# Side chains at the interface of a minibinder and a STAS domain protein

The starting design is a 64-residue helical minibinder that lays its second and third helices against a STAS domain-containing protein from Streptomyces.

Target sequence: MSLDWQYATHRDVVVVTLTGHLGGEALACFVGAIAWVQARSTGPVLLDVTGLISWSTEGEAAVLDAARLLGTQPLALCGISDLPTRAIAANGPNPLSIYPDLDTALDALIPQG

Starting binder: SRRVERLVRLVRKALGGRPSPELDEIVRRAREALRNAKSEEEYARIVGKFVFGLKALLQEVENQ

Predicted starting complex, target first:
Amino acid sequence: MSLDWQYATHRDVVVVTLTGHLGGEALACFVGAIAWVQARSTGPVLLDVTGLISWSTEGEAAVLDAARLLGTQPLALCGISDLPTRAIAANGPNPLSIYPDLDTALDALIPQG
Amino acid sequence: SRRVERLVRLVRKALGGRPSPELDEIVRRAREALRNAKSEEEYARIVGKFVFGLKALLQEVENQ
Repeated sequence: MSLDWQYATHRDVVVVTLTGHLGGEALACFVGAIAWVQARSTGPVLLDVTGLISWSTEGEAAVLDAARLLGTQPLALCGISDLPTRAIAANGPNPLSIYPDLDTALDALIPQG
Repeated sequence: SRRVERLVRLVRKALGGRPSPELDEIVRRAREALRNAKSEEEYARIVGKFVFGLKALLQEVENQ
């Protein structure tokens, strides 16, 4: 199973939707995709993993490290309820914002302006 | 990379003969970067970057 992704923009929020498996050889591809997003956008990035079948421990770590790769762009994550979490802190600080679903994340990231 | 070249063909088909300087630049940069990759990991990062970029361009072209 390989990793696949889709791209969308809501106002200045870039939504990257991941499907398949995040681990193994797909890790380098994920890093490349984040680099593309960083080079082409300045606003928040939201990773929607609702459709992700699985991720390895290294896949989870790569998602957390993507916040560093994006620099000053905020990173948010949604849709992790069915995925194993080891590095993501349930009650502590994380390097990214975590939301239960896409609509909740977009409400938080898009100014009501 | 076969994935990169397939997406290039899909974008050109969606363009229907219209020129795209953005696609031309992506193709040039992707081919150069893949040719110069020093490791399998670097090659995979480059593939992921340009596959993502080509999918984004395809979506923009199909929505026009």

Binder Phe52 nestles among target Trp5, Tyr7, Val16, Ala33, Trp36 and Val37. Binder Ile26, Lys49 and Phe50 also meet target Trp36, while binder Arg45 rests on target Ala28 and Val31. Salt bridges join binder Glu22 to target Arg40 and binder Lys55 to target Asp4.

Every structure and effect on binding described here is computed rather than measured. Each variant is compared with the template, the best design up to that point. Residues belong to the binder unless marked as the target's.

## 1. Positions 29 and 45

Is glutamate in place of Arg29, with glutamine in place of Arg45, a good or bad idea for binding?

A good idea: predicted affinity rises sharply, and this variant becomes the template. Arg29 has no steady partner, whereas Glu29 takes over from Glu22 in the salt bridge to target Arg40. Gln45 still rests on target Ala28 and Val31. Reversing a positive charge near an arginine plausibly helps, though neither change is tested alone.

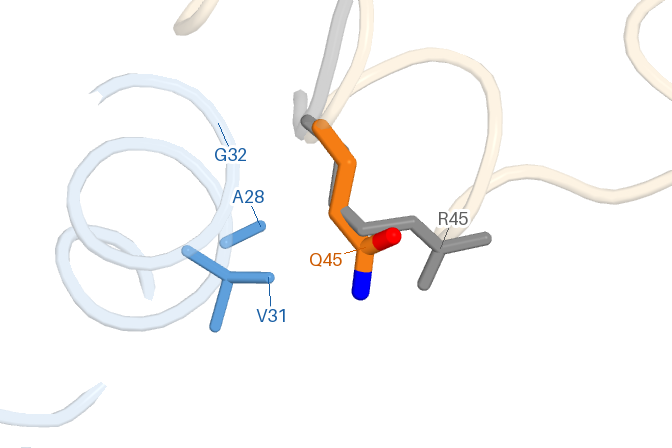
Glutamine in place of Arg45 beside target Ala28, Val31 and Gly32, with the old side chain gray, the new one orange and target residues blue. Only one of the repeated predictions is pictured each time, with dashes for its possible hydrogen bonds; only those that persist from model to model count as bonds in the text.

## 2. Positions 26 and 51

What is the call on phenylalanine in place of Ile26 and serine in place of Val51: keep, cut or indifferent?

Cut; predicted binding is far worse. Phe26 still meets target Trp36, and Ser51 target Trp5. Contacts appear elsewhere with target Trp5 and Tyr7, but Glu29 loses its salt bridge to target Arg40, perhaps because the bulky ring disturbs that neighbourhood.

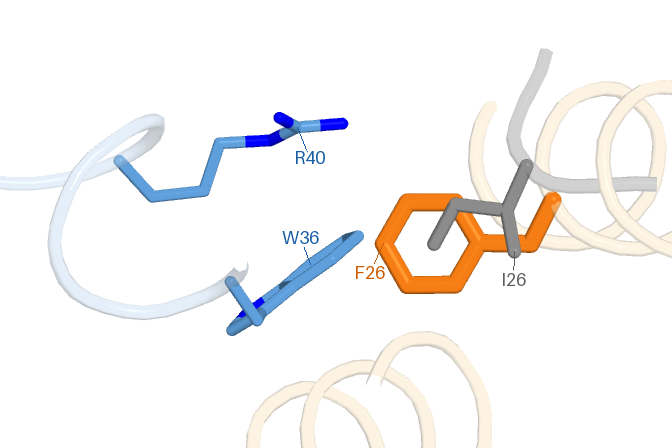
Phenylalanine in place of Ile26, with target Trp36 and Arg40.

## 3. Positions 26 and 53

How do valine in place of Ile26 and leucine in place of Gly53 alter recognition of the target?

Modelled recognition worsens greatly, and no reliable bound arrangement emerges. In the template, Ile26 leans on target Trp36 and Gly53 grazes it. Glycine has no side chain, so leucine may need room that is unavailable.

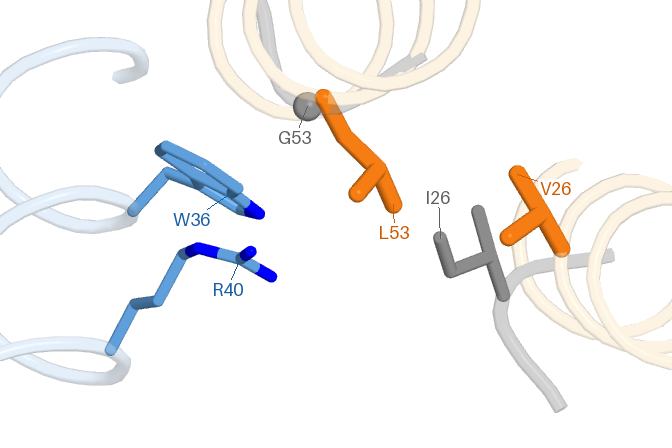
Leucine in place of Gly53 and valine in place of Ile26, with target Trp36 and Arg40.

## 4. Positions 3 and 53

With glutamate in place of Arg3 and leucine in place of Gly53, does the variant bind more tightly than the template?

No; predicted binding is much weaker, and the binder's placement is again uncertain. Arg3 has no lasting target contact to lose. Leu53 is common to this variant and the previous one, which points toward crowding at target Trp36.

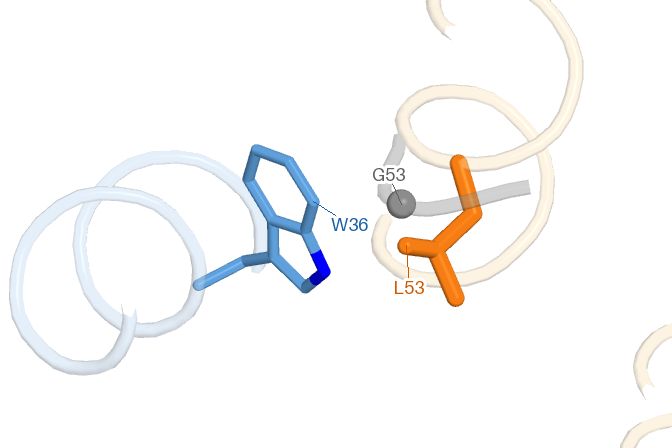
Leucine in place of Gly53, with target Trp36.

## 5. Positions 50 and 51

Would tyrosine in place of Phe50 and alanine in place of Val51 make binding worse or better?

Better, by prediction, and both changes enter the template. Tyr50 keeps an aromatic ring against target Trp36. The smaller Ala51 only brushes target Trp5, while Lys55 gains a hydrogen bond to that residue's backbone. Trimming position 51 may let the lysine settle closer, but the tyrosine could also contribute.

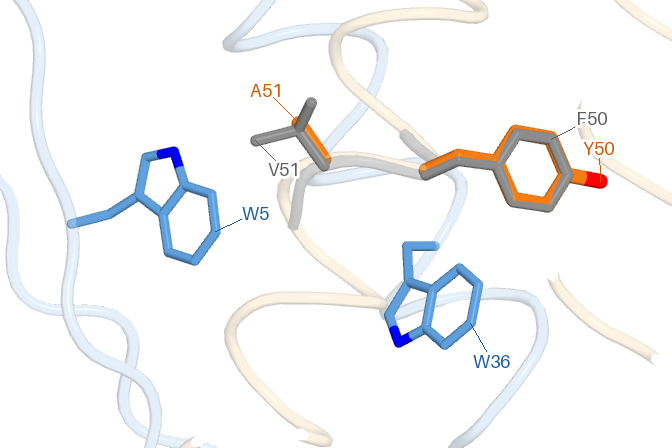
Tyrosine in place of Phe50 and alanine in place of Val51, with target Trp5 and Trp36.

## 6. Positions 53 and 55

Is binding preserved, improved or reduced with asparagine in place of Gly53 and isoleucine in place of Lys55?

Computed binding is greatly reduced, with no dependable pose. Isoleucine's side chain cannot reproduce Lys55's salt bridge to target Asp4 or its hydrogen bond to target Trp5. Asparagine adds bulk near target Trp36, so either change could be responsible.

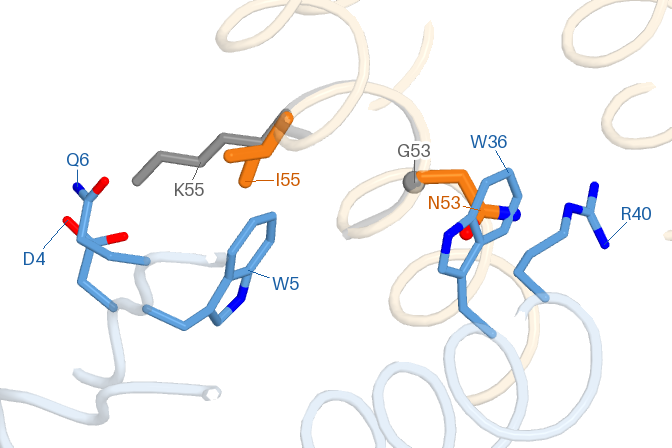
Isoleucine in place of Lys55 and asparagine in place of Gly53, laid onto the template's pose beside target Asp4, Trp5 and Trp36.

## 7. Positions 3 and 29

Methionine in place of Arg3 and glutamine in place of Glu29: good idea or bad?

Bad; predicted binding drops. Met3 gives up Arg3's faint contacts with target Leu3, Trp5 and Cys29. Gln29 still reaches target Arg40, but through a hydrogen bond instead of a salt bridge, suggesting that the negative charge itself is useful.

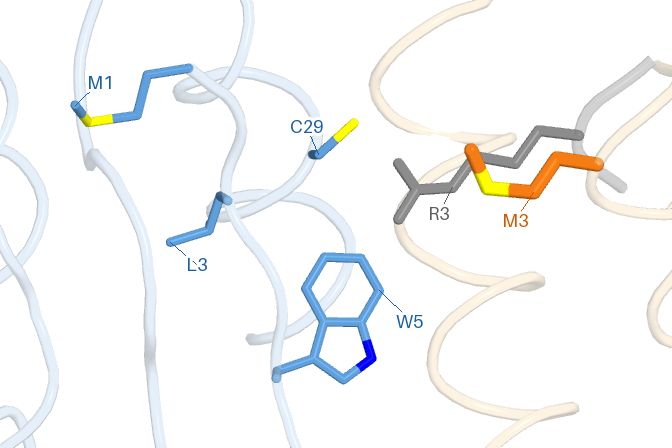
Methionine in place of Arg3, with target Met1, Leu3, Trp5 and Cys29.

## 8. Positions 41 and 45

Should leucine in place of Glu41 and isoleucine in place of Gln45 be kept or cut, or does it not matter?

Kept; predicted binding improves, making this the new template. Leu41, like the glutamate, only skims target Ala28. Ile45 covers target Ala28 and Val31 as glutamine does, and Lys49 gains contact with target Ala35. Hydrocarbon side chains probably suit this nonpolar patch better than polar ones.

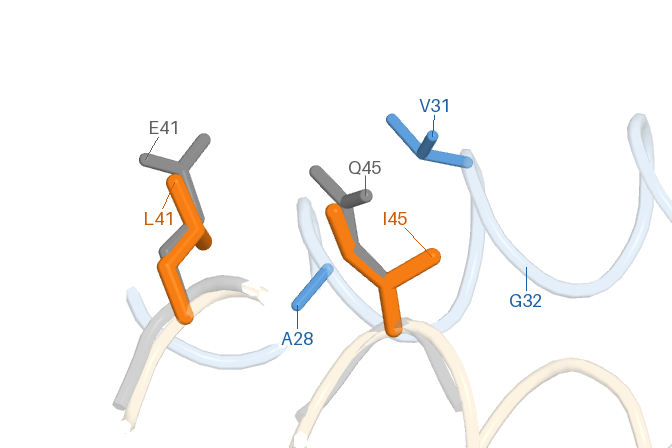
Isoleucine in place of Gln45 and leucine in place of Glu41, with target Ala28, Val31 and Gly32.

## 9. Positions 52 and 53

What happens to recognition with threonine in place of Phe52 and tryptophan in place of Gly53?

Predicted recognition deteriorates severely, leaving no trustworthy model of the complex. Threonine is probably too small and polar for Phe52's hydrophobic pocket between the target's strands and helix, and tryptophan may collide with target Trp36.

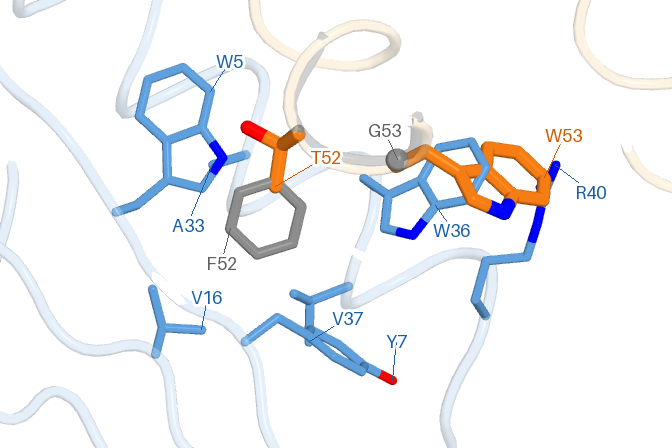
Threonine in place of Phe52 and tryptophan in place of Gly53, laid onto the template's pose beside target Trp5, Tyr7, Val16, Ala33, Trp36 and Val37.

## 10. Positions 29 and 44

Does tryptophan in place of Glu29, with isoleucine in place of Ala44, give tighter binding than the template?

No; binding is expected to be far weaker. Ile44 sits more fully against target Ala28 than alanine does, but Trp29 forfeits the salt bridge to target Arg40, and Lys49 leaves target Ala35. The added packing apparently fails to offset these losses.

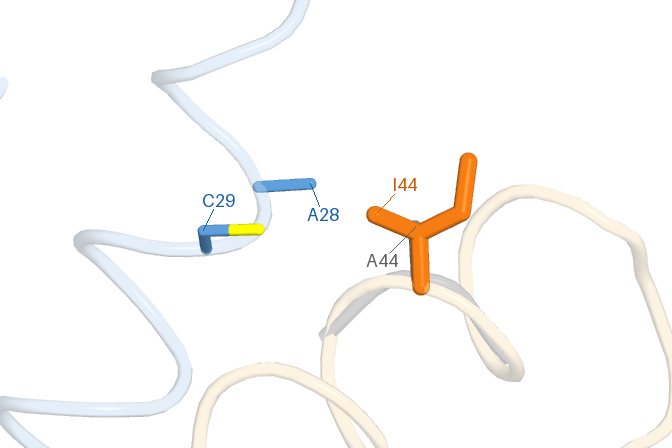
Isoleucine in place of Ala44, with target Ala28 and Cys29.

## 11. Positions 59 and 60

Would the binder fare better or worse with arginine in place of Gln59 and alanine in place of Glu60?

Neither; predicted binding is about the same, and the template stands. Arg59 preserves the hydrogen bond to the backbone of target Tyr7. Ala60 loses only a glancing touch on that residue, which seems dispensable.

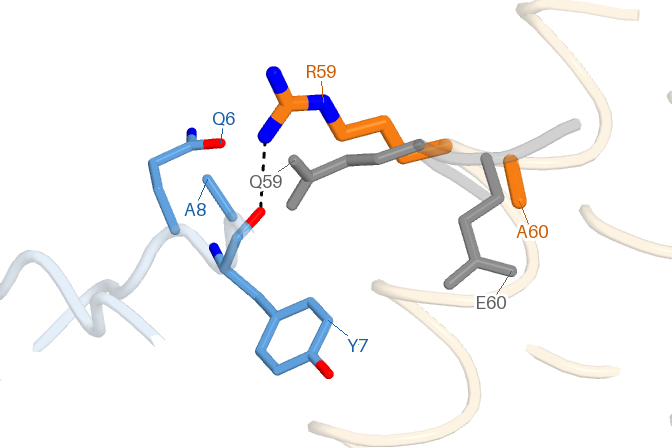
Arginine in place of Gln59 and alanine in place of Glu60, with target Gln6, Tyr7 and Ala8.

## 12. Positions 45 and 50

Do glutamine in place of Ile45 and glycine in place of Tyr50 preserve, improve or reduce binding?

They reduce modelled binding steeply. Gln45 retains the contacts with target Ala28 and Val31, but target Trp36 loses both Tyr50 and Ile26, gaining Ala56 instead. Uncovering that tryptophan is a likely cost, alongside the return to a polar residue at 45.

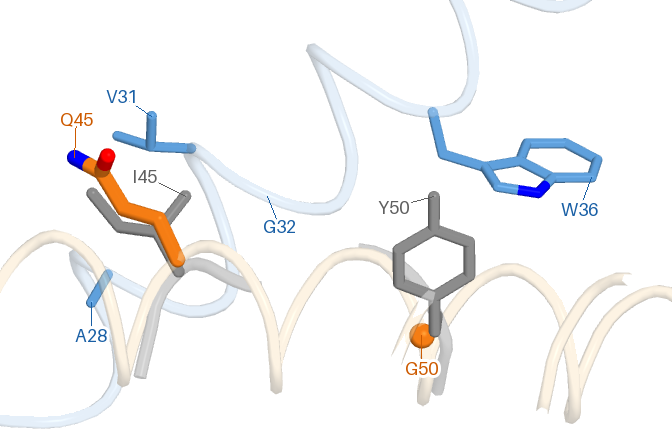
Glutamine in place of Ile45 and glycine in place of Tyr50, with target Ala28, Val31, Gly32 and Trp36.

## 13. Positions 27 and 47

Is it a good or bad idea to put isoleucine in place of Val27 and alanine in place of Val47?

Neither, really. Predicted binding holds steady, and the changes are not carried forward. These positions make no consistent target contact before or after, which probably explains the tolerance.

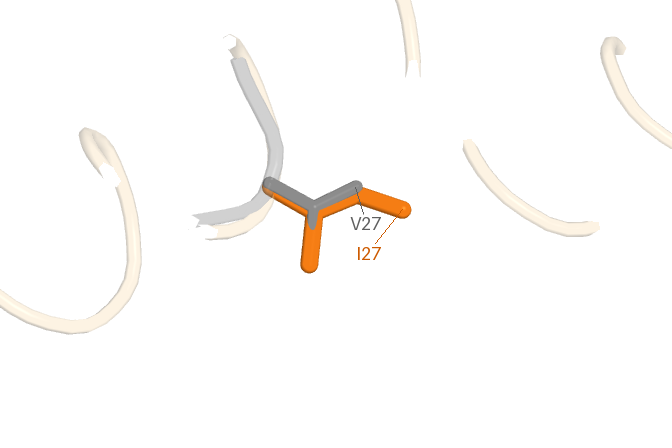
Isoleucine in place of Val27, with no target residue near enough to draw.

## 14. Positions 27 and 31

Keep, cut or indifferent: isoleucine in place of Val27 and glutamate in place of Arg31?

Indifferent; computed binding is essentially flat, so the template stays. Neither the old nor the new side chains engage the target. Unlike Glu29, Glu31 finds no target partner for its charge.

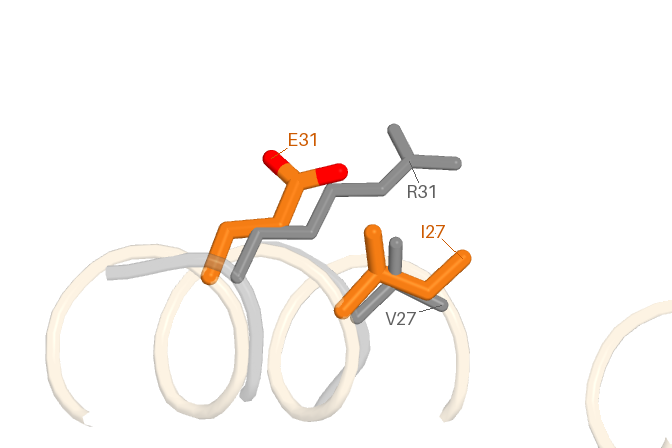
Isoleucine in place of Val27 and glutamate in place of Arg31, with no target residue close enough to show.

## 15. Positions 44 and 45

How does recognition respond to glycine in place of Ala44 and proline in place of Ile45?

It is predicted to worsen greatly. Position 44 still grazes target Ala28, while Pro45 keeps target Ala28 but loses target Val31. Glycine and proline both tend to destabilise helices, so the third helix may also suffer.

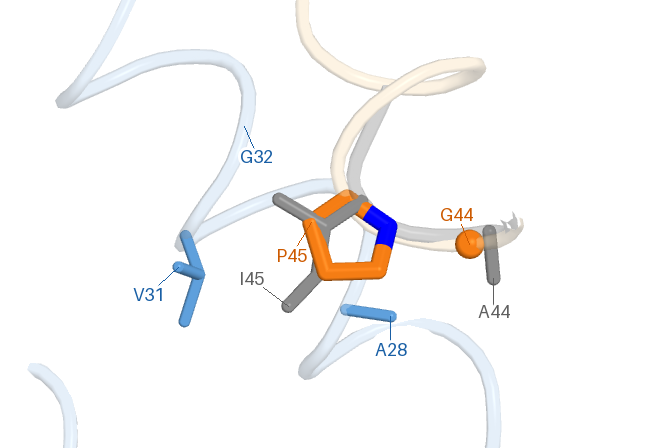
Proline in place of Ile45 and glycine in place of Ala44, with target Ala28, Val31 and Gly32.

## 16. Positions 29 and 45

Does a variant with glycine in place of Glu29 and leucine in place of Ile45 hold the target more tightly?

No; its predicted hold is much weaker. Leu45 maintains contact with target Ala28 and Val31, but the salt bridge to target Arg40 disappears, as does Lys49's contact with target Ala35. The missing charge is a likely cause, though leucine's shape may matter too.

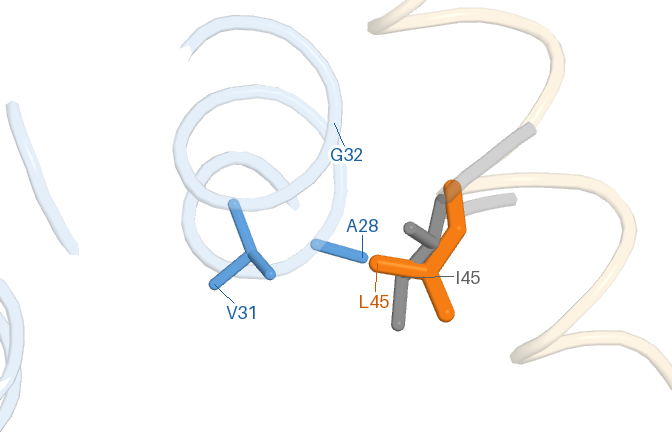
Leucine in place of Ile45, with target Ala28, Val31 and Gly32.

## 17. Positions 33 and 48

Would lysine in place of the binder's Ala33 and alanine in place of Gly48 leave binding worse or better?

Far worse, by prediction. Binder position 33 has no steady target contact either way. Gly48 lightly touches target Cys29, Gly32 and Ala33, whereas Ala48 presses on target Cys29. Its methyl group might hold the helices apart, but the contacts alone do not explain the loss.

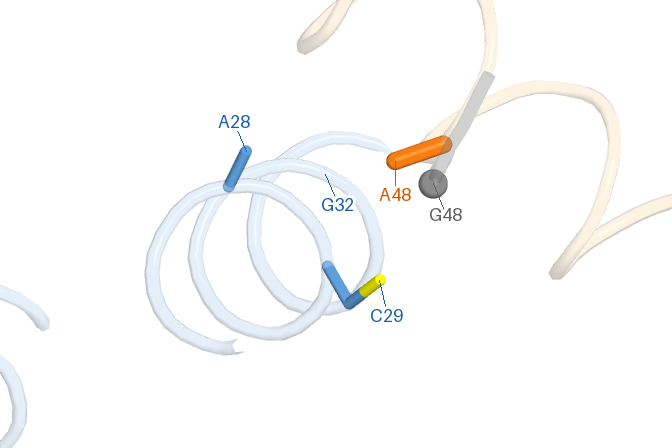
Alanine in place of Gly48, with target Ala28, Cys29 and Gly32.

## 18. Positions 29 and 59

With tyrosine in place of Glu29 and leucine in place of Gln59, is binding preserved, improved or reduced?

Predicted binding is reduced. The salt bridge to target Arg40 and the hydrogen bond to the backbone of target Tyr7 both vanish, and neither new side chain finds a steady partner. Either loss could account for the decline.

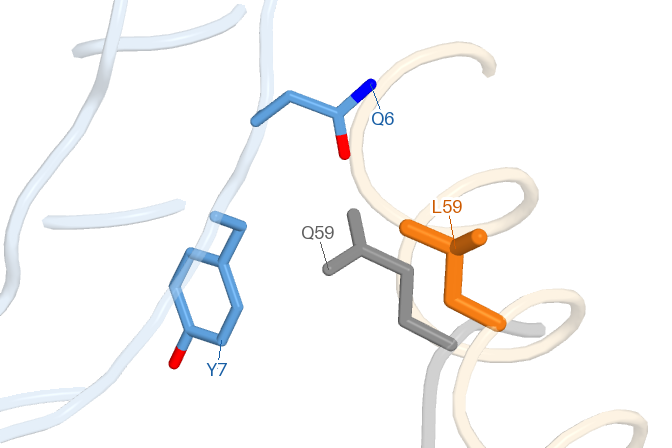
Leucine in place of Gln59, with target Gln6 and Tyr7.

## The resulting design

Variant 8 is the best overall, with far better predicted binding than the start. It carries Glu29, Leu41, Ile45, Tyr50 and Ala51, and its interface is modelled with confidence.

Final binder: SRRVERLVRLVRKALGGRPSPELDEIVREAREALRNAKSELEYAIIVGKYAFGLKALLQEVENQ

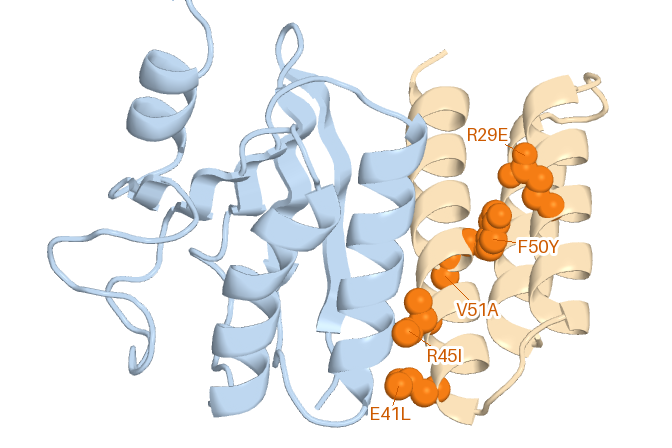
The whole final complex, with the target pale blue, the binder pale orange and side chains that differ from the start as orange spheres.

## What this target wants

Because the changes come in pairs, preferences at single positions are inferences. The predictions favor a hydrophobic centre: an aromatic ring at 52 in the pocket, Ile26 and Tyr50 against target Trp36, and a nonpolar side chain such as isoleucine at 45 over target Ala28 and Val31. Lys49 lies along the target helix, and a small alanine suffices at 51.

Around that centre, they favor a negative charge at 29 for target Arg40, lysine at 55 for target Asp4 and Trp5, and a hydrogen-bond donor at 59 for the backbone of target Tyr7. Positions 27, 31, 47 and 60 tolerate the changes tried.

They disfavor removing the charge at 29, stripping the rings from 50 or 52, and putting helix breakers at 44 and 45. They also favor leaving glycine at 53 and, more tentatively, at 48, where the target appears to leave little room for a side chain.